Client: My target is a GNAT family N-acetyltransferase from Actinomycetota: MTVVLRPLTVDDGPDVLALNEEVVHKLAPMDAEAYRWWVEQADLAWAAEVDGAFAGFVLVLGPGHAYDSDNYRWFSERYRDFWYLDRVAVAASARRTGVGAAIYDALEAKATADGRPILLEVNIEPPNDASLAFHRARGFTEVGRLAHDGGAKVVSLQAWAPLGAQPRS

The starting design is a 64-residue minibinder: NNVSAVYDDVDDPLKVARAIKEIIKERGEDVRAFLIALKDFLDENGNEELFDEIARKLIKEFLQ

Structure prediction before any mutation:
């Protein structure tokens, strides 16, 4: 099986929305208007395909967007250049086919070529132990923490940094 | 906004085991609770063999 990454288009809306809803307990909701915003505004937006079938997607923002996220804002205040990974989803039918690894490999290659870190967050309260382990194993490291909802939710803010890229002090 | 399902495709179980050891040390998490959560996640996604390989390597990491 071969994983192919390609740009998302407006026509991918039904597939993206259906997959996002399938995993909505782990991702923020998205409707058709929000998807259109992503197609128009995202600096990187890819579909993953396996044997020509839609298998997943990834949404990434660079700096300078009016994206209403405390995590994105925290990173924007501390990094001049970056790739913020907002979400990634893999279809249940495409699990164990290499889609997740292909997405992260491609993002890491682009980050290296651009000289930009990949930034994301992982829940540590309540903990998402699988995500913590797998991101650490790919070489992500914690660069900060941010409490939400009066401390009921805490995220680890993480970076994958090519060639010594670090936040400005 | 990350989806843990992407982690079915782990490249290197030894790297994951080392990451788990480091996370447990840094956070002071209960090893048993961490492994139960990881096992439940991997079993839910049909990847029981990956859990066994990670766990075996983790035991070796703690015995060093």
């Amino acid at each position: 099986m071969t994983v192919v990454l390609r740009p998302l288009t407006v026509d991918d809306g039904p597939d993206v929305l259906a997959l996002n809803e399938e995993v909505v307990h782990k991702l923020a909701p998205m409707d058709a208007e929000a998807y259109r915003w992503w197609v128009e505004q995202a600096d990187l937006a890819w579909a993953a395909e396996v044997d020509g079938a839609f298998a997943g997607f990834v949404l990434v923002l660079g700096p300078g967007h009016a994206y209403d996220s405390d995590n994105y804002r925290w990173f924007s205040e501390r990094y001049r250049d970056f790739w913020y990974l907002d979400r990634v989803a893999v279809a249940a039918s495409a699990r164990r086919t290499g889609v997740g690894a292909a997405i992260y490999d491609a993002l890491e290659a682009k980050a290296t070529a651009d000289g930009r870190p990949i930034l994301l967050e992982v829940n540590i309260e309540p903990p998402n132990d699988a995500s913590l382990a797998f991101h650490r194993a790919r070489g992500f490291t914690e660069v900060g923490r941010l409490a939400h909802d009066g401390g009921a939710k805490v995220v680890s803010l993480q970076a994958w940094a090519p060639l010594g890229a670090q936040p400005r002090s | 906004n990350n989806v843990s399902a992407v982690y079915d495709d782990v490249d290197d179980p030894l790297k994951v085991a080392r990451a788990i050891k480091e996370i447990i040390k840094e956070r002071g998490e209960d090893v048993r609770a961490f492994l139960i959560a990881l096992k439940d996640f991997l079993d839910e996604n049909g990847n029981e063999e990956l859990f066994d390989e990670i766990a075996r390597k983790l035991i070796k990491e703690f015995l060093q």

How does it sit?

Consultant: Every structure and binding outcome here comes from computation, not experiment. Two binder helices rest against the target helix spanning Asp129 to Ala137, largely through the binder's Val16, Ile20, Ile23, Phe34, Leu38 and Phe41. Binder Glu22 and Glu26 form salt bridges with target Arg136, while the binder's opening loop stretches past target Glu121, Leu27 and Gly100.

Client: What does V3A+K15Q+E26S do?

Consultant: It is predicted to weaken binding greatly. Binder Val3 originally touches target Leu27, Lys15 grazes target Ala137, and Glu26 pairs with target Arg136. Losing that charge pair may matter, but the mutant cannot be placed reliably.

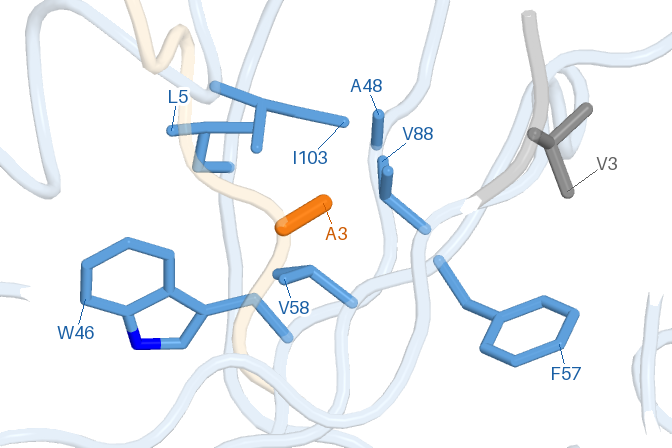
V3A overlaid on the earlier pose near target Val58, Val88 and Ile103, with the old side chain gray, the new orange and target residues blue. Each close-up shows one of several predicted models, with close polar atoms joined by dashes; a bond that most other predictions lack is treated as absent in the text.

Client: And D8G?

Consultant: It is predicted to be tolerated, with no real gain, so the starting design stays. Glycine gives up binder Asp8's contact with target Arg95, suggesting that contact contributes little.

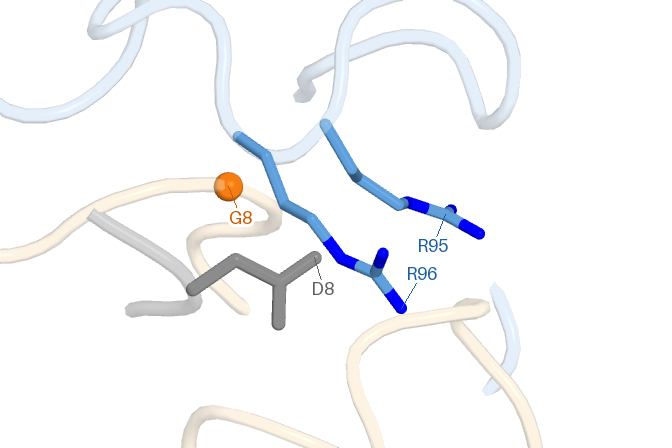
D8G beside target Arg95 and Arg96.

Client: What about I23Y?

Consultant: Computed binding goes down sharply, leaving no dependable pose. Binder Ile23 nestles against target Leu132, Ala133 and Arg136, where a long phenolic ring may not fit.

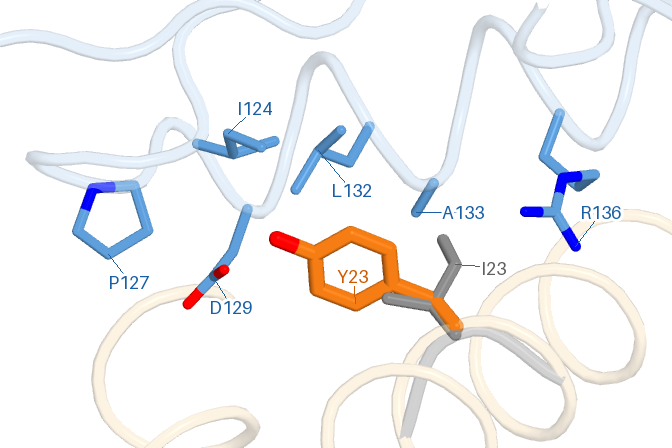
I23Y overlaid on the earlier pose near target Leu132, Ala133 and Arg136.

Client: And I23W?

Consultant: This is also predicted to be very damaging, with no trustworthy placement. Tryptophan is bulkier still and probably cannot sit against the target helix as isoleucine does.

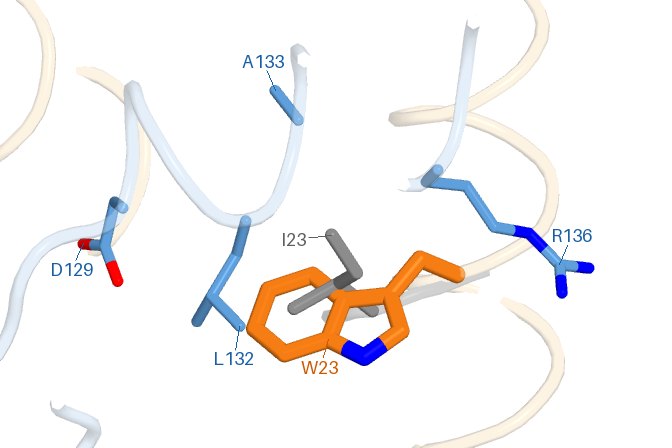
I23W with target Leu132, Ala133 and Arg136.

Client: How does N2D+D8L+N47L fare?

Consultant: Computed binding is about unchanged, so it is not kept. The pose shifts: binder residue 2 trades a hydrogen bond to target Glu121 for contacts including a salt bridge with target Lys26. Binder Leu8 moves from target Arg95 toward Tyr104 and Phe134, and binder Leu47 stays on target Arg96. Losses elsewhere, including binder Asp11's bridge to target Arg138, may cancel the gains.

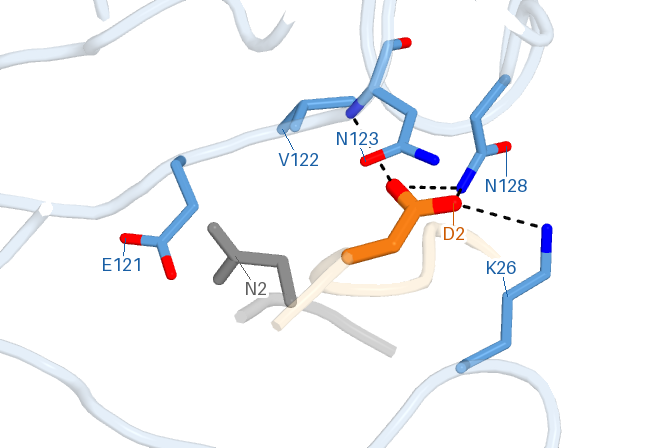
N2D near target Lys26, Asn123 and Asn128, with the old binder overlaid on the new pose.

Client: What about E26N+L42N+N47E?

Consultant: The modelled interface deteriorates severely, and the pose becomes uncertain. The binder loses Glu26's charge opposite target Arg136, makes Leu42 polar near target Phe134, and changes Asn47 beside target Arg96. Their effects cannot be separated.

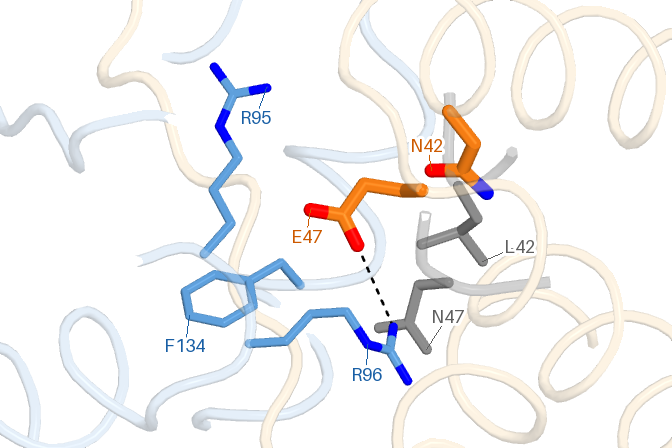
N47E and L42N with target Arg95, Arg96 and Phe134.

Client: What does I23F give?

Consultant: A large predicted weakening, again without a reliable pose. All three aromatic replacements fare alike, which suggests that size or shape, rather than polarity, is the problem beside target Ala133.

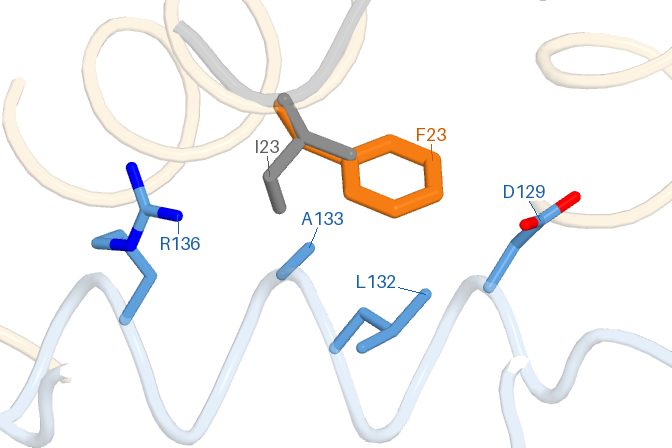
I23F overlaid on the earlier pose near target Leu132, Ala133 and Arg136.

Client: And Y7Q+D8E+L38K?

Consultant: Computed binding falls steeply, and no clear pose emerges. Binder Tyr7 and Leu38 both cover target Phe134, so removing a ring and introducing a charge plausibly spoils a hydrophobic patch. The replacement beside target Arg95 is chemically milder.

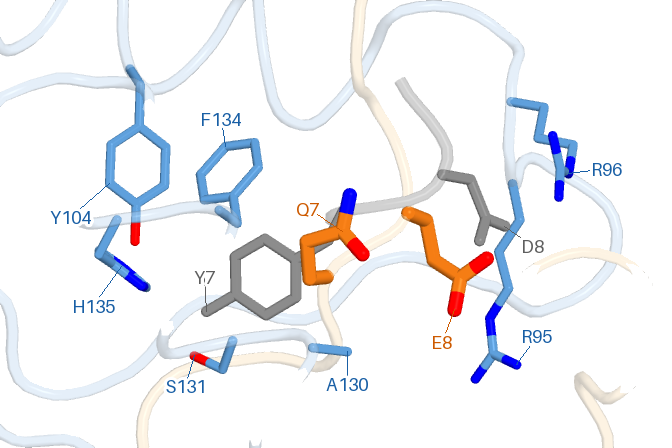
Y7Q and D8E with target Arg95, Phe134 and His135.

Client: What happens with A5E?

Consultant: It is predicted to strengthen binding, making this the best design so far. Binder Ala5 only brushes target Val90, whereas the longer, negative glutamate reaches target Lys26. Their salt bridge probably explains the gain.

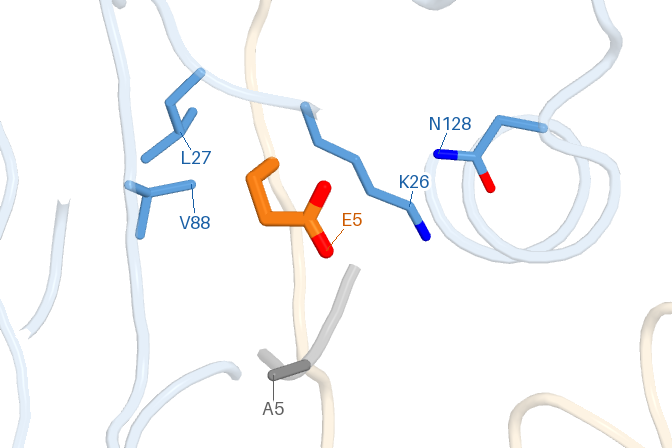
A5E near target Lys26 and Leu27, with the old binder overlaid on the new pose.

Client: With Glu5 in the binder, what about N2Y+D9T+V16F?

Consultant: The modelled interface deteriorates badly, with no settled placement. Beforehand, binder Asn2 touches target Asp86, Asp9 hydrogen-bonds to target Arg96's backbone, and Val16 meets target Phe134 and Ala137. Crowding by the rings or loss of the aspartate could be responsible.

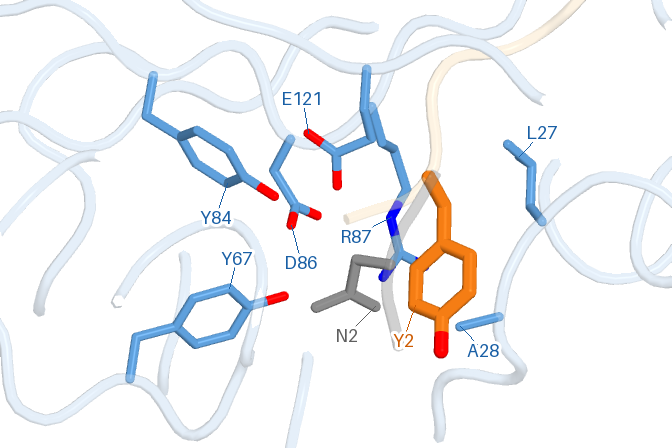
N2Y with target Asp86, Arg87 and Glu121.

Client: And V3L+D9N+F41L?

Consultant: Computed binding drops a long way. Binder Leu3 gains packing along target Glu121 to Asn123, but binder Asn9 loses the bond to target Arg96's backbone. Binder Leu41 still reaches target Ala130, though no longer Phe134. These losses may outweigh the added packing.

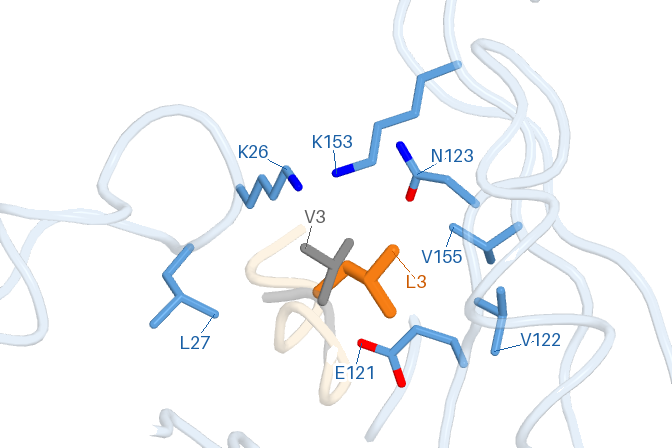
V3L with target Glu121, Val122 and Asn123.

Client: What about N2T+V10L+F34M+A37E?

Consultant: It is predicted to be highly damaging, and the pose is unresolved. Binder Phe34 and Ala37 lie against target Asp129, which could repel an incoming glutamate. The binder residues touching target Asp86 and Phe134 change too, so the cause is uncertain.

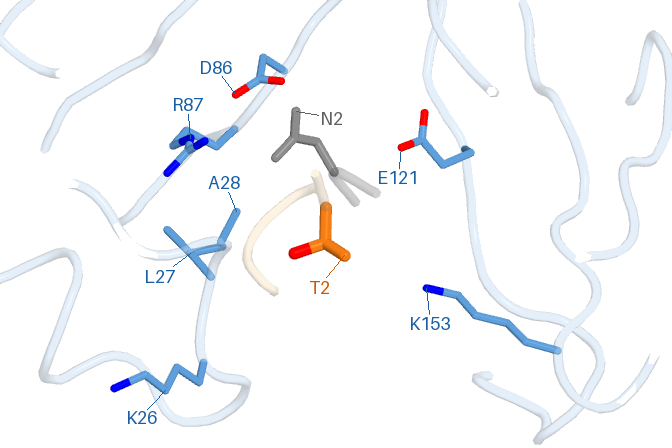
N2T with target Asp86, Arg87 and Glu121.

Client: And R27E alone?

Consultant: It is predicted to weaken binding greatly, leaving no credible pose. Binder Arg27 rests on target Ile124 near target Arg145, so charge reversal might look helpful. Those contacts do not readily explain the result.

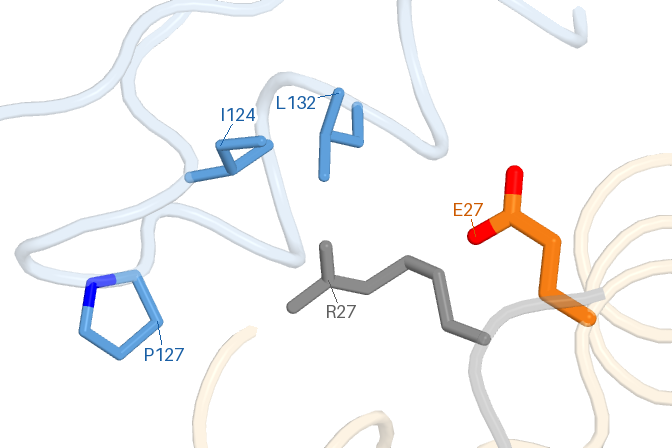
R27E with target Ile124, Pro127 and Leu132.

Client: How does V3A+V6A+I20L fare?

Consultant: The modelled interface improves, and all three replacements carry forward. Binder Ala3 sheds valine's faint contacts, while Ala6 settles onto target Val88 and Phe134. Binder Leu20 keeps target Ala133 and adds Asp129, and binder Tyr7 gains a hydrogen bond to target Lys26. Smaller side chains may let the loop lie closer, though no replacement is isolated.

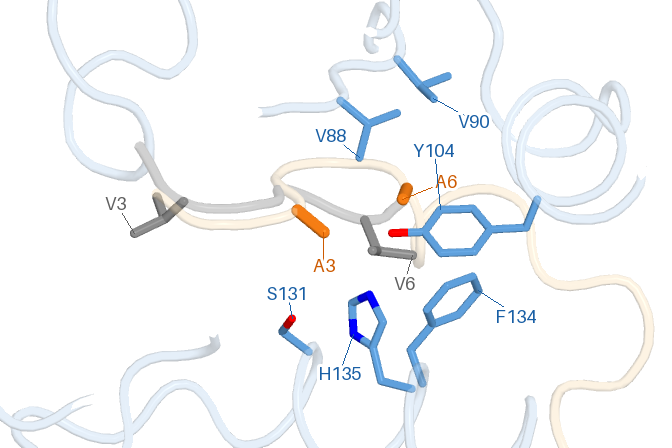
V3A and V6A near target Val88 and Phe134, with the old binder overlaid on the new pose.

Client: What about D9S+L20N+F41V?

Consultant: Computed binding goes down heavily, with no convincing pose. In the best design so far, binder Asp9 hydrogen-bonds along the target backbone from Arg96 to Gly100, which short, neutral serine probably cannot match. The other replacements may erode packing on target Asp129, Ala130 and Ala133.

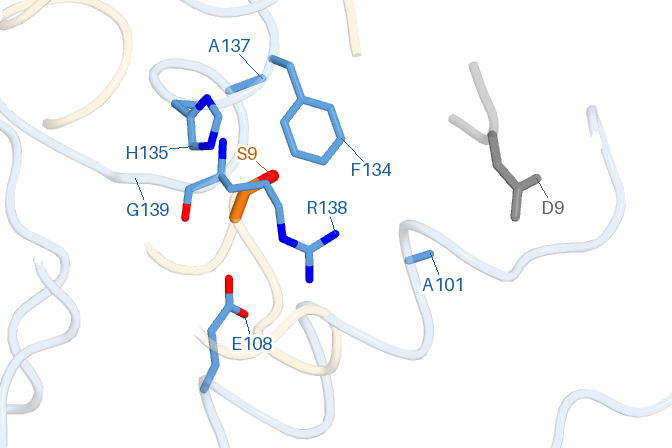
D9S overlaid on the earlier pose near target Ala101, Phe134 and Arg138.

Client: And N2S+D11P+A17G?

Consultant: It is predicted to weaken binding. Binder Pro11 only skims target Ala101, where aspartate sat more firmly. Binder residue 2 stays marginal and residue 17 has no steady contact either way, although glycine could destabilize its helix.

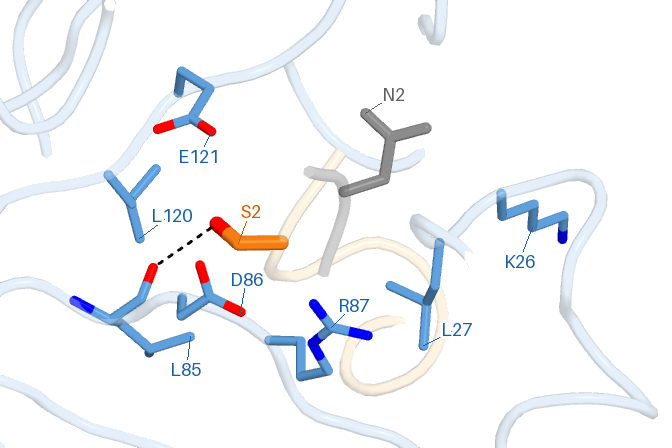
N2S with target Leu27, Arg87 and Glu121.

Client: What does D8K+N45A+N47W+A55V do?

Consultant: Computed binding goes up, giving a new best design so far. Binder Trp47 swaps a hydrogen bond for packing against target Arg96, a common pairing of ring and arginine. Binder residues 8 and 45 remain peripheral, and 55 makes no steady contact. Binder Asn2 also gains hydrogen bonds to target Lys26 and Asn123, so the credit cannot be assigned.

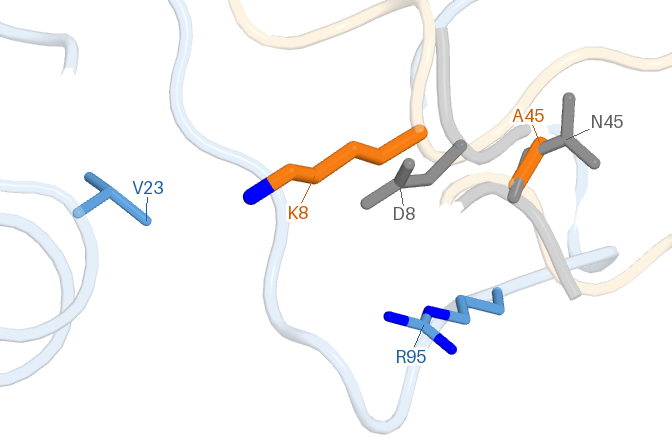
D8K and N45A with target Val23 and Arg95.

Client: And A3Y+E22Y+F41V?

Consultant: The modelled interface deteriorates sharply. Binder Ala3 pairs its backbone with target Val88 and Glu121; tyrosine keeps only the Val88 bond and leans on target Lys26. Binder Asn2 loses its newly gained bonds, suggesting the ring displaces the loop. Binder Tyr22 gains packing on target Arg136 and Val41 retains target Ala130, but either could contribute.

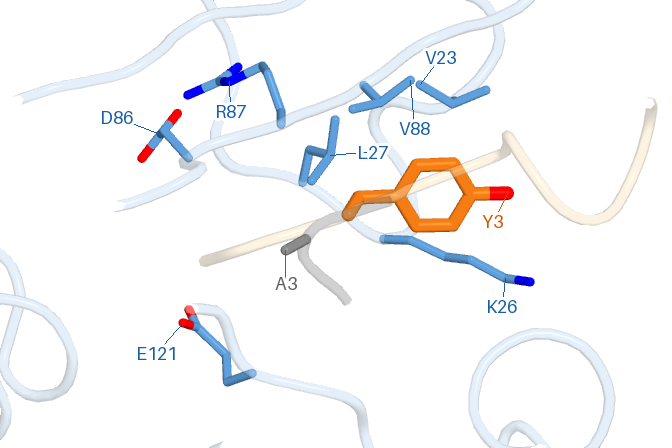
A3Y with target Lys26, Val88 and Glu121.

Client: Which design comes out best overall?

Consultant: The one carrying V3A+A5E+V6A+D8K+I20L+N45A+N47W+A55V, with a confidently modelled interface and far better predicted binding than the start: NNASEAYKDVDDPLKVARALKEIIKERGEDVRAFLIALKDFLDEAGWEELFDEIVRKLIKEFLQ

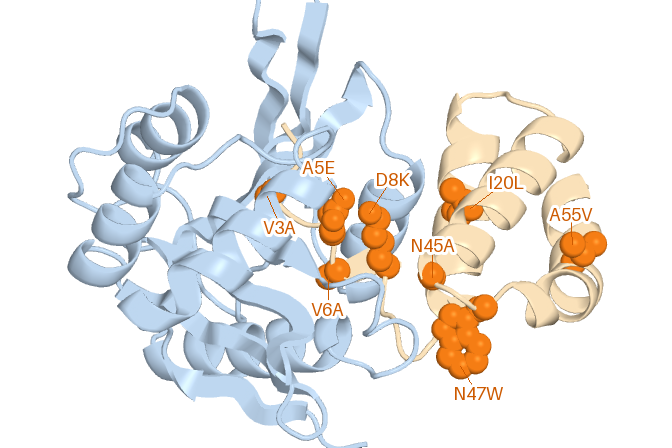
The final complex, with the target pale blue, the binder pale orange and replaced side chains as orange spheres.

Client: What does this target want from a binder?

Consultant: The predictions favor a close-lying opening loop, with small residues at binder positions 3 and 6, Tyr7 on target Phe134, and Asp9 bonding to the target backbone from Arg96 to Gly100. Binder Glu5 is predicted to help on its own, although it finally contacts target Val23, Leu27 and Val88 rather than Lys26.

Against the target helix, they favor aliphatic side chains at binder positions 16, 20 and 23, alongside Phe41. Binder Glu26 and Arg27 complement target Arg136 and Asp129 respectively, and binder Trp47 covers target Arg96.

The clearest things to avoid are aromatics at binder position 23 and glutamate at 27. Replacing binder Asp9 or Phe41, enlarging residue 3, or making the hydrophobic face polar also looks unfavorable, though that evidence comes only from combined replacements.